The target was a VapC family toxin of a type II toxin-antitoxin system from Bacteroidota, possibly a single domain of it: MSGNKLLVDTNILIYFLKGESTVVEFLKDKEIFISFITELELLVFPTNNISEETLIKSLIANCRIIQYNEEIKKLTIEIRRNTKVKLPDSIVAATSIFLSIPLVSADKGFSRLKLGNTLIMDLG

The starting binder was a nanobody, numbered here sequentially along its chain: EVQLLESGGGLVQAGDSLRLSCAASGRTESIYSMGWFRQAPGKEREFVAAIVVFGGRTYYADSVKGRFTISRDNAKNTVYLQMNSLKPEDTAIYYCAASTRLPLGDVRRPSAYDYWGQGTQVTVSS

The predicted pose of the binder on its target:
Amino acid sequence: MSGNKLLVDTNILIYFLKGESTVVEFLKDKEIFISFITELELLVFPTNNISEETLIKSLIANCRIIQYNEEIKKLTIEIRRNTKVKLPDSIVAATSIFLSIPLVSADKGFSRLKLGNTLIMDLG
Amino acid sequence: EVQLLESGGGLVQAGDSLRLSCAASGRTESIYSMGWFRQAPGKEREFVAAIVVFGGRTYYADSVKGRFTISRDNAKNTVYLQMNSLKPEDTAIYYCAASTRLPLGDVRRPSAYDYWGQGTQVTVSS
Repeated sequence: MSGNKLLVDTNILIYFLKGESTVVEFLKDKEIFISFITELELLVFPTNNISEETLIKSLIANCRIIQYNEEIKKLTIEIRRNTKVKLPDSIVAATSIFLSIPLVSADKGFSRLKLGNTLIMDLG
Repeated sequence: EVQLLESGGGLVQAGDSLRLSCAASGRTESIYSMGWFRQAPGKEREFVAAIVVFGGRTYYADSVKGRFTISRDNAKNTVYLQMNSLKPEDTAIYYCAASTRLPLGDVRRPSAYDYWGQGTQVTVSS
């Protein structure tokens, strides 16, 4: 298991951009992976100005983006058919399995998927 | 490269107000956050306030909460520190700091910032 590599969901990265200290310190010096779903969600995230758009693009440029492939598709179908997890989250979970690296999320729903290596952050 | 220039310091009486400004120039499009730190003679540099560009969240040291306000000009990379109800213990050199691209750490720590100004003196007499 790679202790330095993390798959991170959209909400965690928004907390990171907003300067949440727990998230900033946790992600420091980690190799950050994201699903293409997460890339899309970041790019459509509402922003107030050009500076915020630039920061989102800079964040994405510092992540390794995992594109759709046949193994992620197969895993996504399995998760979607056997759980109540919605399709975008199923793709994210499938990507974590495909890479064999932990998924970091604030959504406790991911822990029910028995991924074996989900890190749930309590940011409330 | 980013250059930071502080202004607005001076000598005031206890209870007075001052407004500090920090103008950023150079490659300012990537600034993630800006902050203010201060250092009194014989003491360690301490955090005063910070503002994060994304979402505009602000942070304050407990000693200045309710008296100081940090703000940022949306059109410019200029931050202001409005200092009200000044006390003699606020006497210090005030430094502006900036972090570029992405956070380098907790914005309350000096290690989160990669650019620093030369400082402006604030002296509060009783």

The site joined a helical stretch of the target around Phe16, Leu17 and Lys18 to a helix bearing Glu52, Leu55 and Leu59. All three of the binder's CDR loops reached it. All structures and changes in binding were computational predictions, and none was checked by measurement. Each variant was made from, and compared with, the best design so far.

## Variant 1: V52A and G105L

Binder Val52, in CDR2, rested against target Lys18, while Gly105, in CDR3, grazed target Val24 and Glu25. Mutating both was computed to be strongly unfavorable, and no reliable binding pose emerged. Alanine may have covered too little of Lys18, or leucine may have crowded CDR3.

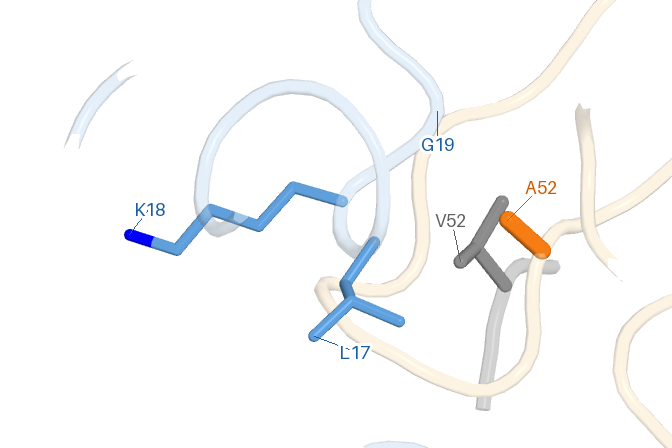
V52A beside target Leu17, Lys18 and Gly19, with the old side chain gray, the new one orange and target residues blue. In every panel, a dashed line is a polar contact in that particular model; the text goes by what most predictions agree on, which may be fewer bonds.

## Variant 2: V52A and R101Q

Binder Val52 was again shortened, now alongside mutation of Arg101, which only brushed target Leu55 and Ser58. This too was computed to be highly unfavorable, leaving the pose uncertain. The shared V52A suggested that position 52 needed bulk, although it was never tested alone.

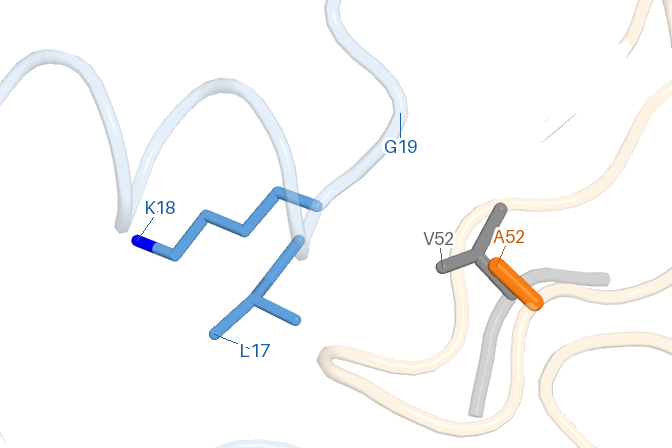
V52A near target Leu17, Lys18 and Gly19.

## Variant 3: F54Y and G55M

In CDR2, Phe54 sat among target Leu17, Lys18, Phe45, Glu52 and Ile56, and the Gly55 backbone hydrogen-bonded to Glu52. The pair was computed to be very unfavorable, with no dependable pose. A hydroxyl may have been costly to bury there, and methionine may have strained the turn.

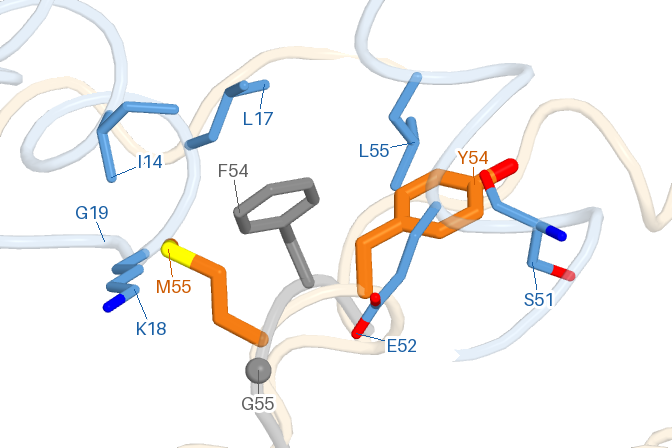
F54Y and G55M, laid onto the earlier pose, near target Leu17, Lys18 and Glu52.

## Variant 4: Y32F and F54I

Binder Tyr32, in CDR1, hydrogen-bonded to the backbone of target Phe16, Leu17 and Gly19 and lay against Leu17 and Leu55. Binder Phe54 occupied its pocket beside target Phe45. The computed effect was strongly unfavorable, and the binder could not be placed reliably. Losing either the tyrosine hydroxyl or the flat ring at 54 could have been responsible.

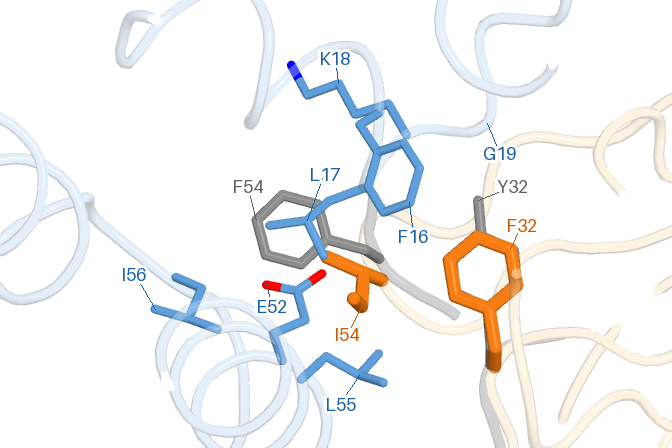
F54I and Y32F, laid onto the earlier pose, near target Phe16, Leu17 and Ile56.

## Variant 5: R101H and L102W

In CDR3, Arg101 lay at the edge of the interface, and Leu102 packed against target Phe16, Leu59 and Asn62. The variant was computed to be unfavorable. Trp102 gained no partners, His101 made no stable contact, and binder Arg108 lost its hydrogen bond to target Ser21. Tryptophan may have been oversized here, though R101H could also have contributed.

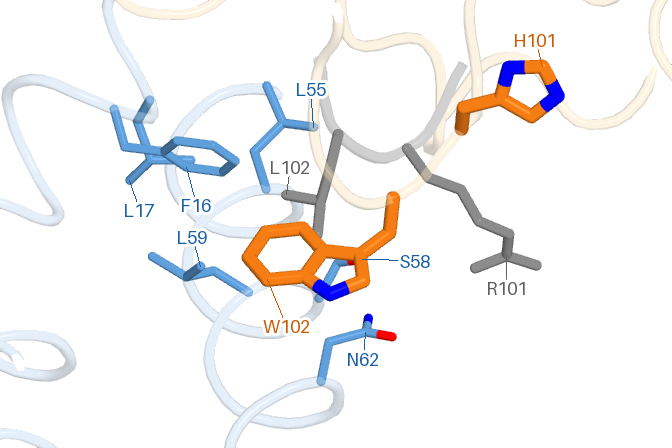
L102W and R101H near target Phe16, Leu59 and Asn62.

## Variant 6: P103W and L104A

Binder Pro103 lay on target Phe16 and Val24, and Leu104 just reached target Lys28. These mutations were computed to be favorable, and both were carried forward.

Trp103 nestled among target Leu13, Phe16, Leu27, Ile32, Leu59 and Cys63. It also formed a main-chain hydrogen bond with target Asp29 and bonded to the backbone of Asn62. Ala104 remained peripheral. Binder Glu29 gained contact with target Thr54, while hydrogen bonds to target Gly19 (from Tyr32) and Ser21 (from Arg108) disappeared. Filling a hydrophobic pocket with an indole probably outweighed those losses, although L104A may have helped.

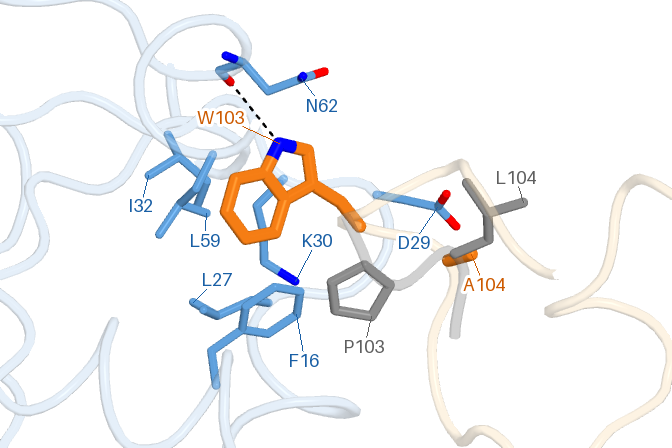
P103W and L104A, with the old binder laid onto the new pose, near target Phe16, Leu27, Ile32 and Leu59.

## Variant 7: F54L, Y59S and L102H

Binder Phe54 now also reached target Thr47, Tyr59 hydrogen-bonded to the target Gly19 backbone, and Leu102 covered target Phe16 and Leu59. Mutating all three was computed to be highly unfavorable. Leu54 lost target Phe45, Thr47 and Ile56, Ser59 held no steady contact, and the Gly55 bond to target Glu52 broke. His102 gained a hydrogen bond to target Asn62, which apparently could not offset the underfilled CDR2 pocket.

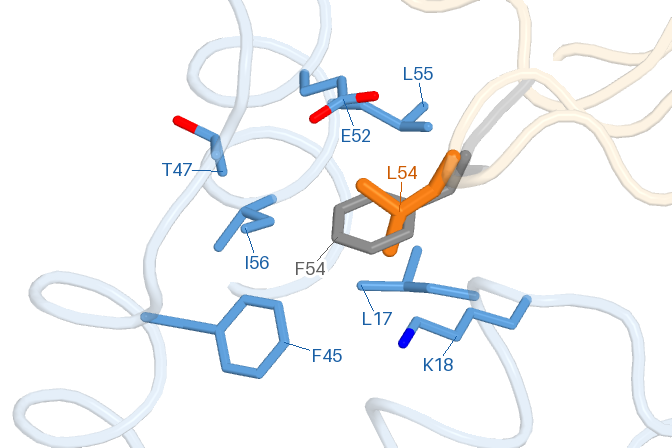
F54L near target Leu17, Phe45, Thr47 and Ile56.

## Variant 8: W103I, A104R and G105P

Binder Trp103 filled the pocket at target Leu27 and Ile32, while Ala104 and Gly105 skimmed the surface around target Lys28. The variant was computed to be very unfavorable and gave no trustworthy pose. Isoleucine probably left a cavity, arginine may have repelled Lys28, and proline may have constrained the loop.

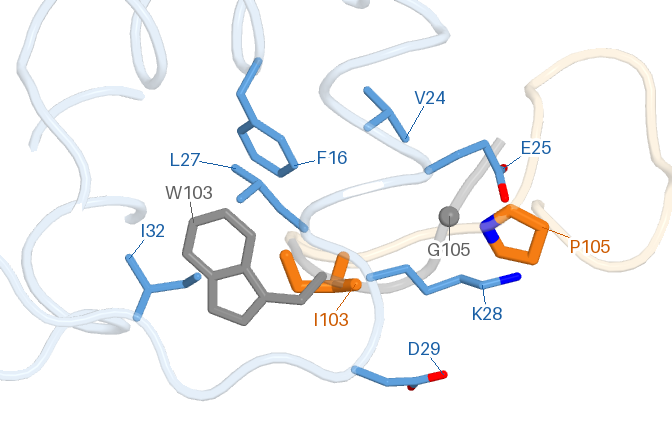
W103I and G105P near target Phe16, Leu27 and Lys28.

## Variant 9: S30M and F54E

Binder Ser30, in CDR1, lightly touched target Leu55 and Ser58, and Phe54 was enclosed by target residues including Leu17, Glu52 and Ile56. A large unfavorable change was computed, with the pose unresolved. Glutamate would have brought negative charge into a largely nonpolar pocket beside target Glu52, a likely penalty.

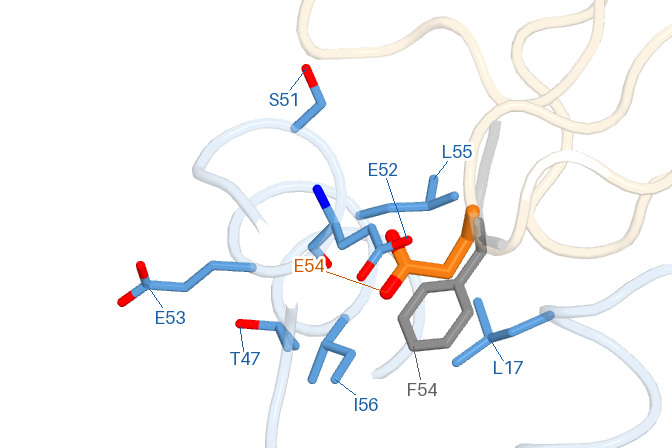
F54E, laid onto the earlier pose, near target Leu17, Glu52 and Ile56.

## Variant 10: R57N and W103I

Binder Arg57, in CDR2, formed a salt bridge with target Glu20, and Trp103 reached in to target Leu13 and Ile32. Their replacement was computed to be unfavorable. Asn57 instead hydrogen-bonded to the target Lys18 backbone. Ile103 touched only target Phe16, Leu27 and Lys28 and lacked tryptophan's hydrogen bonds, suggesting that hydrophobicity without reach was insufficient. The lost salt bridge may have added to the cost.

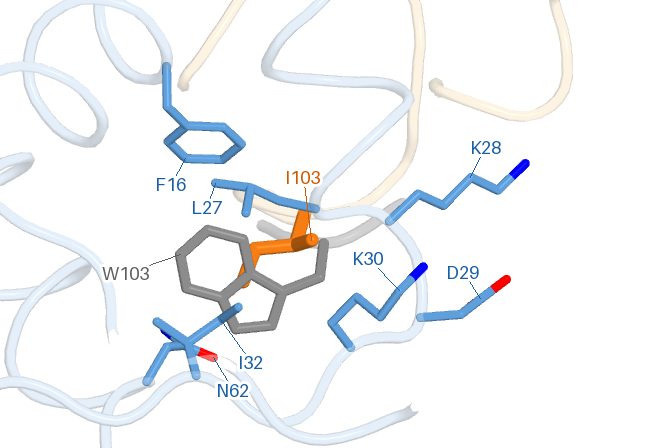
W103I near target Phe16, Leu27, Lys28 and Ile32.

## Variant 11: Y32M and F54E

Binder Tyr32 leaned on target Phe16 and Leu17 and bonded to the Phe16 backbone, while Phe54 lay between target Leu17 and Ile56. Together the mutations were computed to be strongly unfavorable, and no credible pose was found. Both rings were gone, and burying a carboxylate was again a plausible liability.

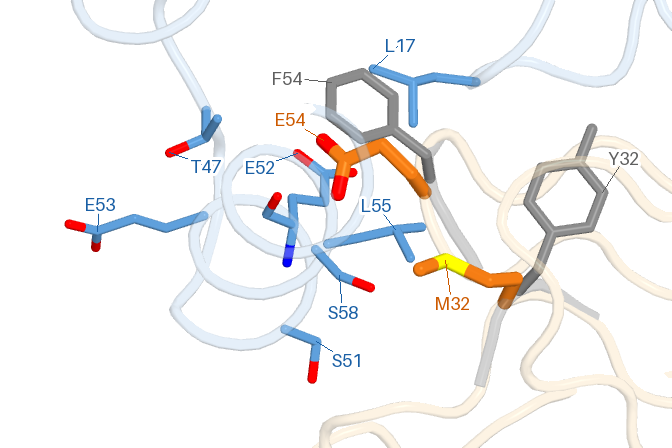
F54E and Y32M, laid onto the earlier pose, near target Leu17, Glu52 and Leu55.

## Variant 12: Y32N, L102N and W103S

Binder Tyr32, Leu102 and Trp103 all packed against target Phe16, and the last two also against Leu59. Their exchange for small polar residues was computed to be highly unfavorable. The pose became uncertain, probably because this hydrophobic patch had lost its nonpolar cover.

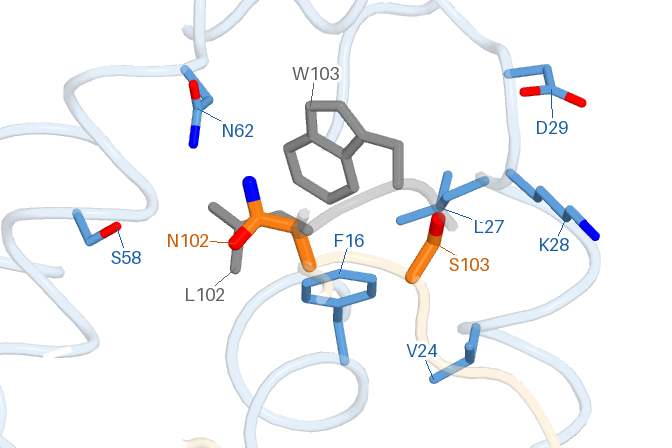
W103S and L102N near target Phe16, Leu27 and Asn62.

## Variant 13: F54L, G55L and L102S

Binder Phe54 and Gly55 met the target around Glu52, and Leu102 lay over target Phe16 and Leu59. This combination was computed to be very unfavorable, with no settled pose. Packing had presumably weakened in both CDR2 and CDR3, and leucine may have distorted the glycine turn.

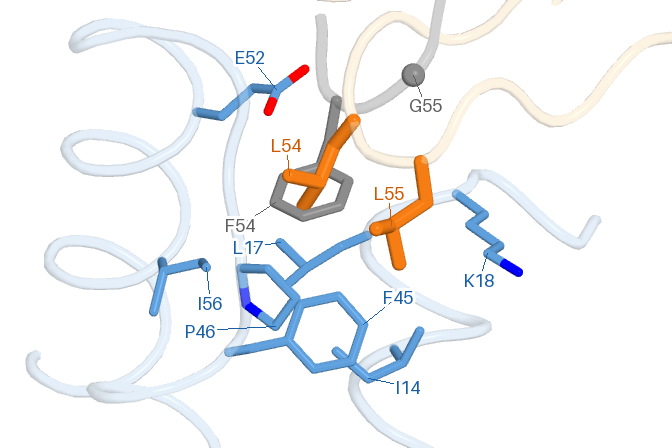
F54L and G55L near target Leu17, Phe45, Glu52 and Ile56.

## Variant 14: S30K, L102V and R109I

Binder Ser30 grazed target Leu55 and Ser58, and Leu102 touched target Phe16, Leu59 and Asn62. In CDR3, Arg109 formed a salt bridge with target Glu25, close to the like-charged Lys28. The computed outcome was strongly unfavorable.

Lys30 stayed marginal, Val102 no longer reached target Leu59, and Ile109 could not keep the salt bridge. Binder Tyr32 traded target Phe16 for Leu55, Ser58 and Leu59, and Trp103 lost its bond to target Asp29. Shortening residue 102 may have loosened the surrounding packing.

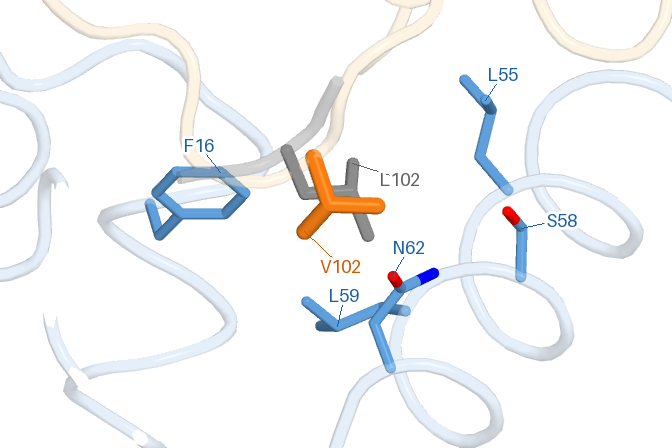
L102V near target Phe16, Leu59 and Asn62.

## Variant 15: V52Y, Y59L and L102F

Binder Val52 rested on target Lys18 and Gly19, Tyr59 bonded to the Gly19 backbone, and Leu102 contacted target Phe16, Leu59 and Asn62. The variant was computed to be favorable and became the best design so far, retaining all three mutations.

Phe102 kept leucine's partners and added target Leu55 and Ser58. Tyr52 covered the same residues as valine, and Leu59 of the binder made no lasting contact. Binder Arg57 exchanged its salt bridge for a hydrogen bond to the target Gly19 backbone, and Ser30 bonded to target Ser58. A phenyl ring may have fitted the helix face better than either smaller residues or tryptophan, but no mutation was isolated.

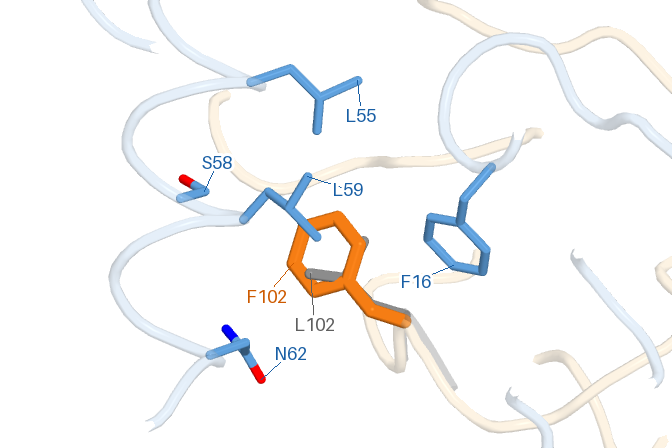
L102F near target Phe16, Leu55, Ser58 and Leu59.

## Variant 16: F54Y and F102H

Binder Phe54 sat in the pocket at target Phe45 and Ile56, and Phe102 spanned target Phe16, Leu55 and Leu59. Substituting more polar rings was computed to be highly unfavorable and yielded no reliable pose. Aromaticity alone was apparently insufficient at one or both positions.

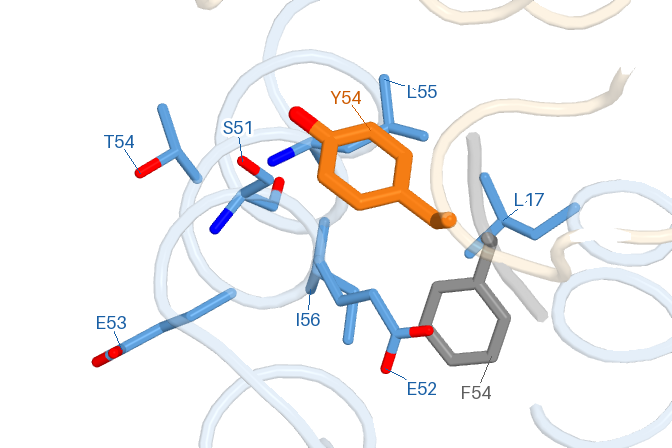
F54Y, laid onto the earlier pose, near target Leu17, Glu52 and Ile56.

## Variant 17: W103I and R109T

Binder Trp103 occupied the pocket lined by target Leu13, Leu27 and Ile32, while Arg109 now only lay near the positive charge of target Lys28. The effect was computed to be very unfavorable. The binder adopted a different pose, with Ile103 on target Phe16, Leu55 and Leu59 and Thr109 making no stable contact. Tryptophan had probably helped fix the orientation.

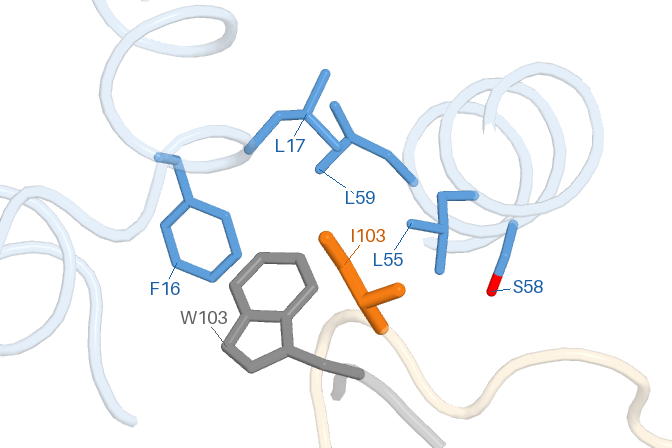
W103I, with the old binder laid onto the new pose, near target Phe16, Leu55 and Leu59.

## Variant 18: S30P, Y52K and V53I

Binder Ser30 hydrogen-bonded to target Ser58, Tyr52 lay on target Lys18 and Gly19, and Val53 touched target Leu55. These changes were computed to be strongly unfavorable. Pro30 kept contact without the hydrogen bond, Ile53 still met Leu55, and Lys52 only skimmed the surface. Contacts with target Thr54 and Thr47 were also lost. Lysine probably packed poorly beside the like-charged Lys18.

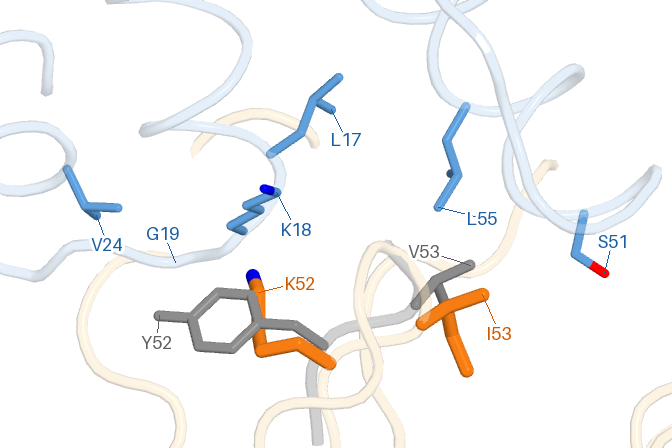
Y52K and V53I near target Lys18, Gly19 and Leu55.

## The final design and the target's preferences

Variant 15 was the best design overall, combining V52Y, Y59L, L102F, P103W and L104A. Its interface was predicted with confidence, and its binding was computed to be far more favorable than that of the starting nanobody.

Final sequence: EVQLLESGGGLVQAGDSLRLSCAASGRTESIYSMGWFRQAPGKEREFVAAIYVFGGRTLYADSVKGRFTISRDNAKNTVYLQMNSLKPEDTAIYYCAASTRFWAGDVRRPSAYDYWGQGTQVTVSS

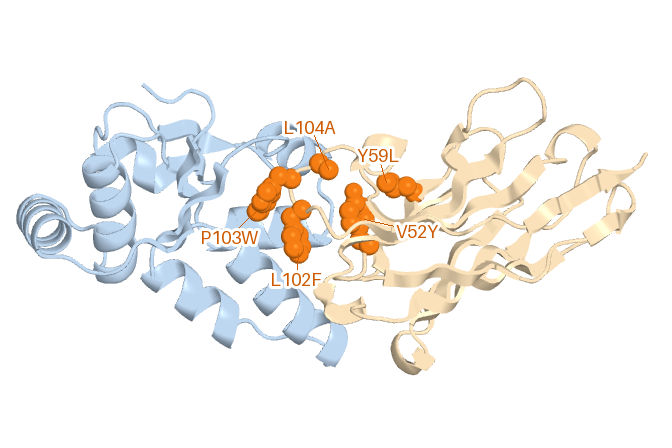
The final complex, with the target pale blue, the binder pale orange and side chains differing from the start as orange spheres.

The predictions favored an interface carried by aromatic binder residues, though every mutation was judged in combination. Tryptophan suited position 103, filling the pocket at target Leu13, Leu27 and Ile32 while hydrogen-bonding to the target backbone. Phenylalanine suited 102, across target Phe16, Leu55 and Leu59, and also 54, between target Leu17, Phe45 and Ile56.

Around this core, the predictions favored keeping binder Tyr32, Ser30 and Gly55 with their hydrogen bonds, and a substantial uncharged residue such as tyrosine at 52. Binder Tyr59 and Leu104 appeared dispensable. The changes to avoid were smaller or more polar side chains at 54, 102 and 103, tryptophan at 102, and like charges beside target Lys18 or Glu52.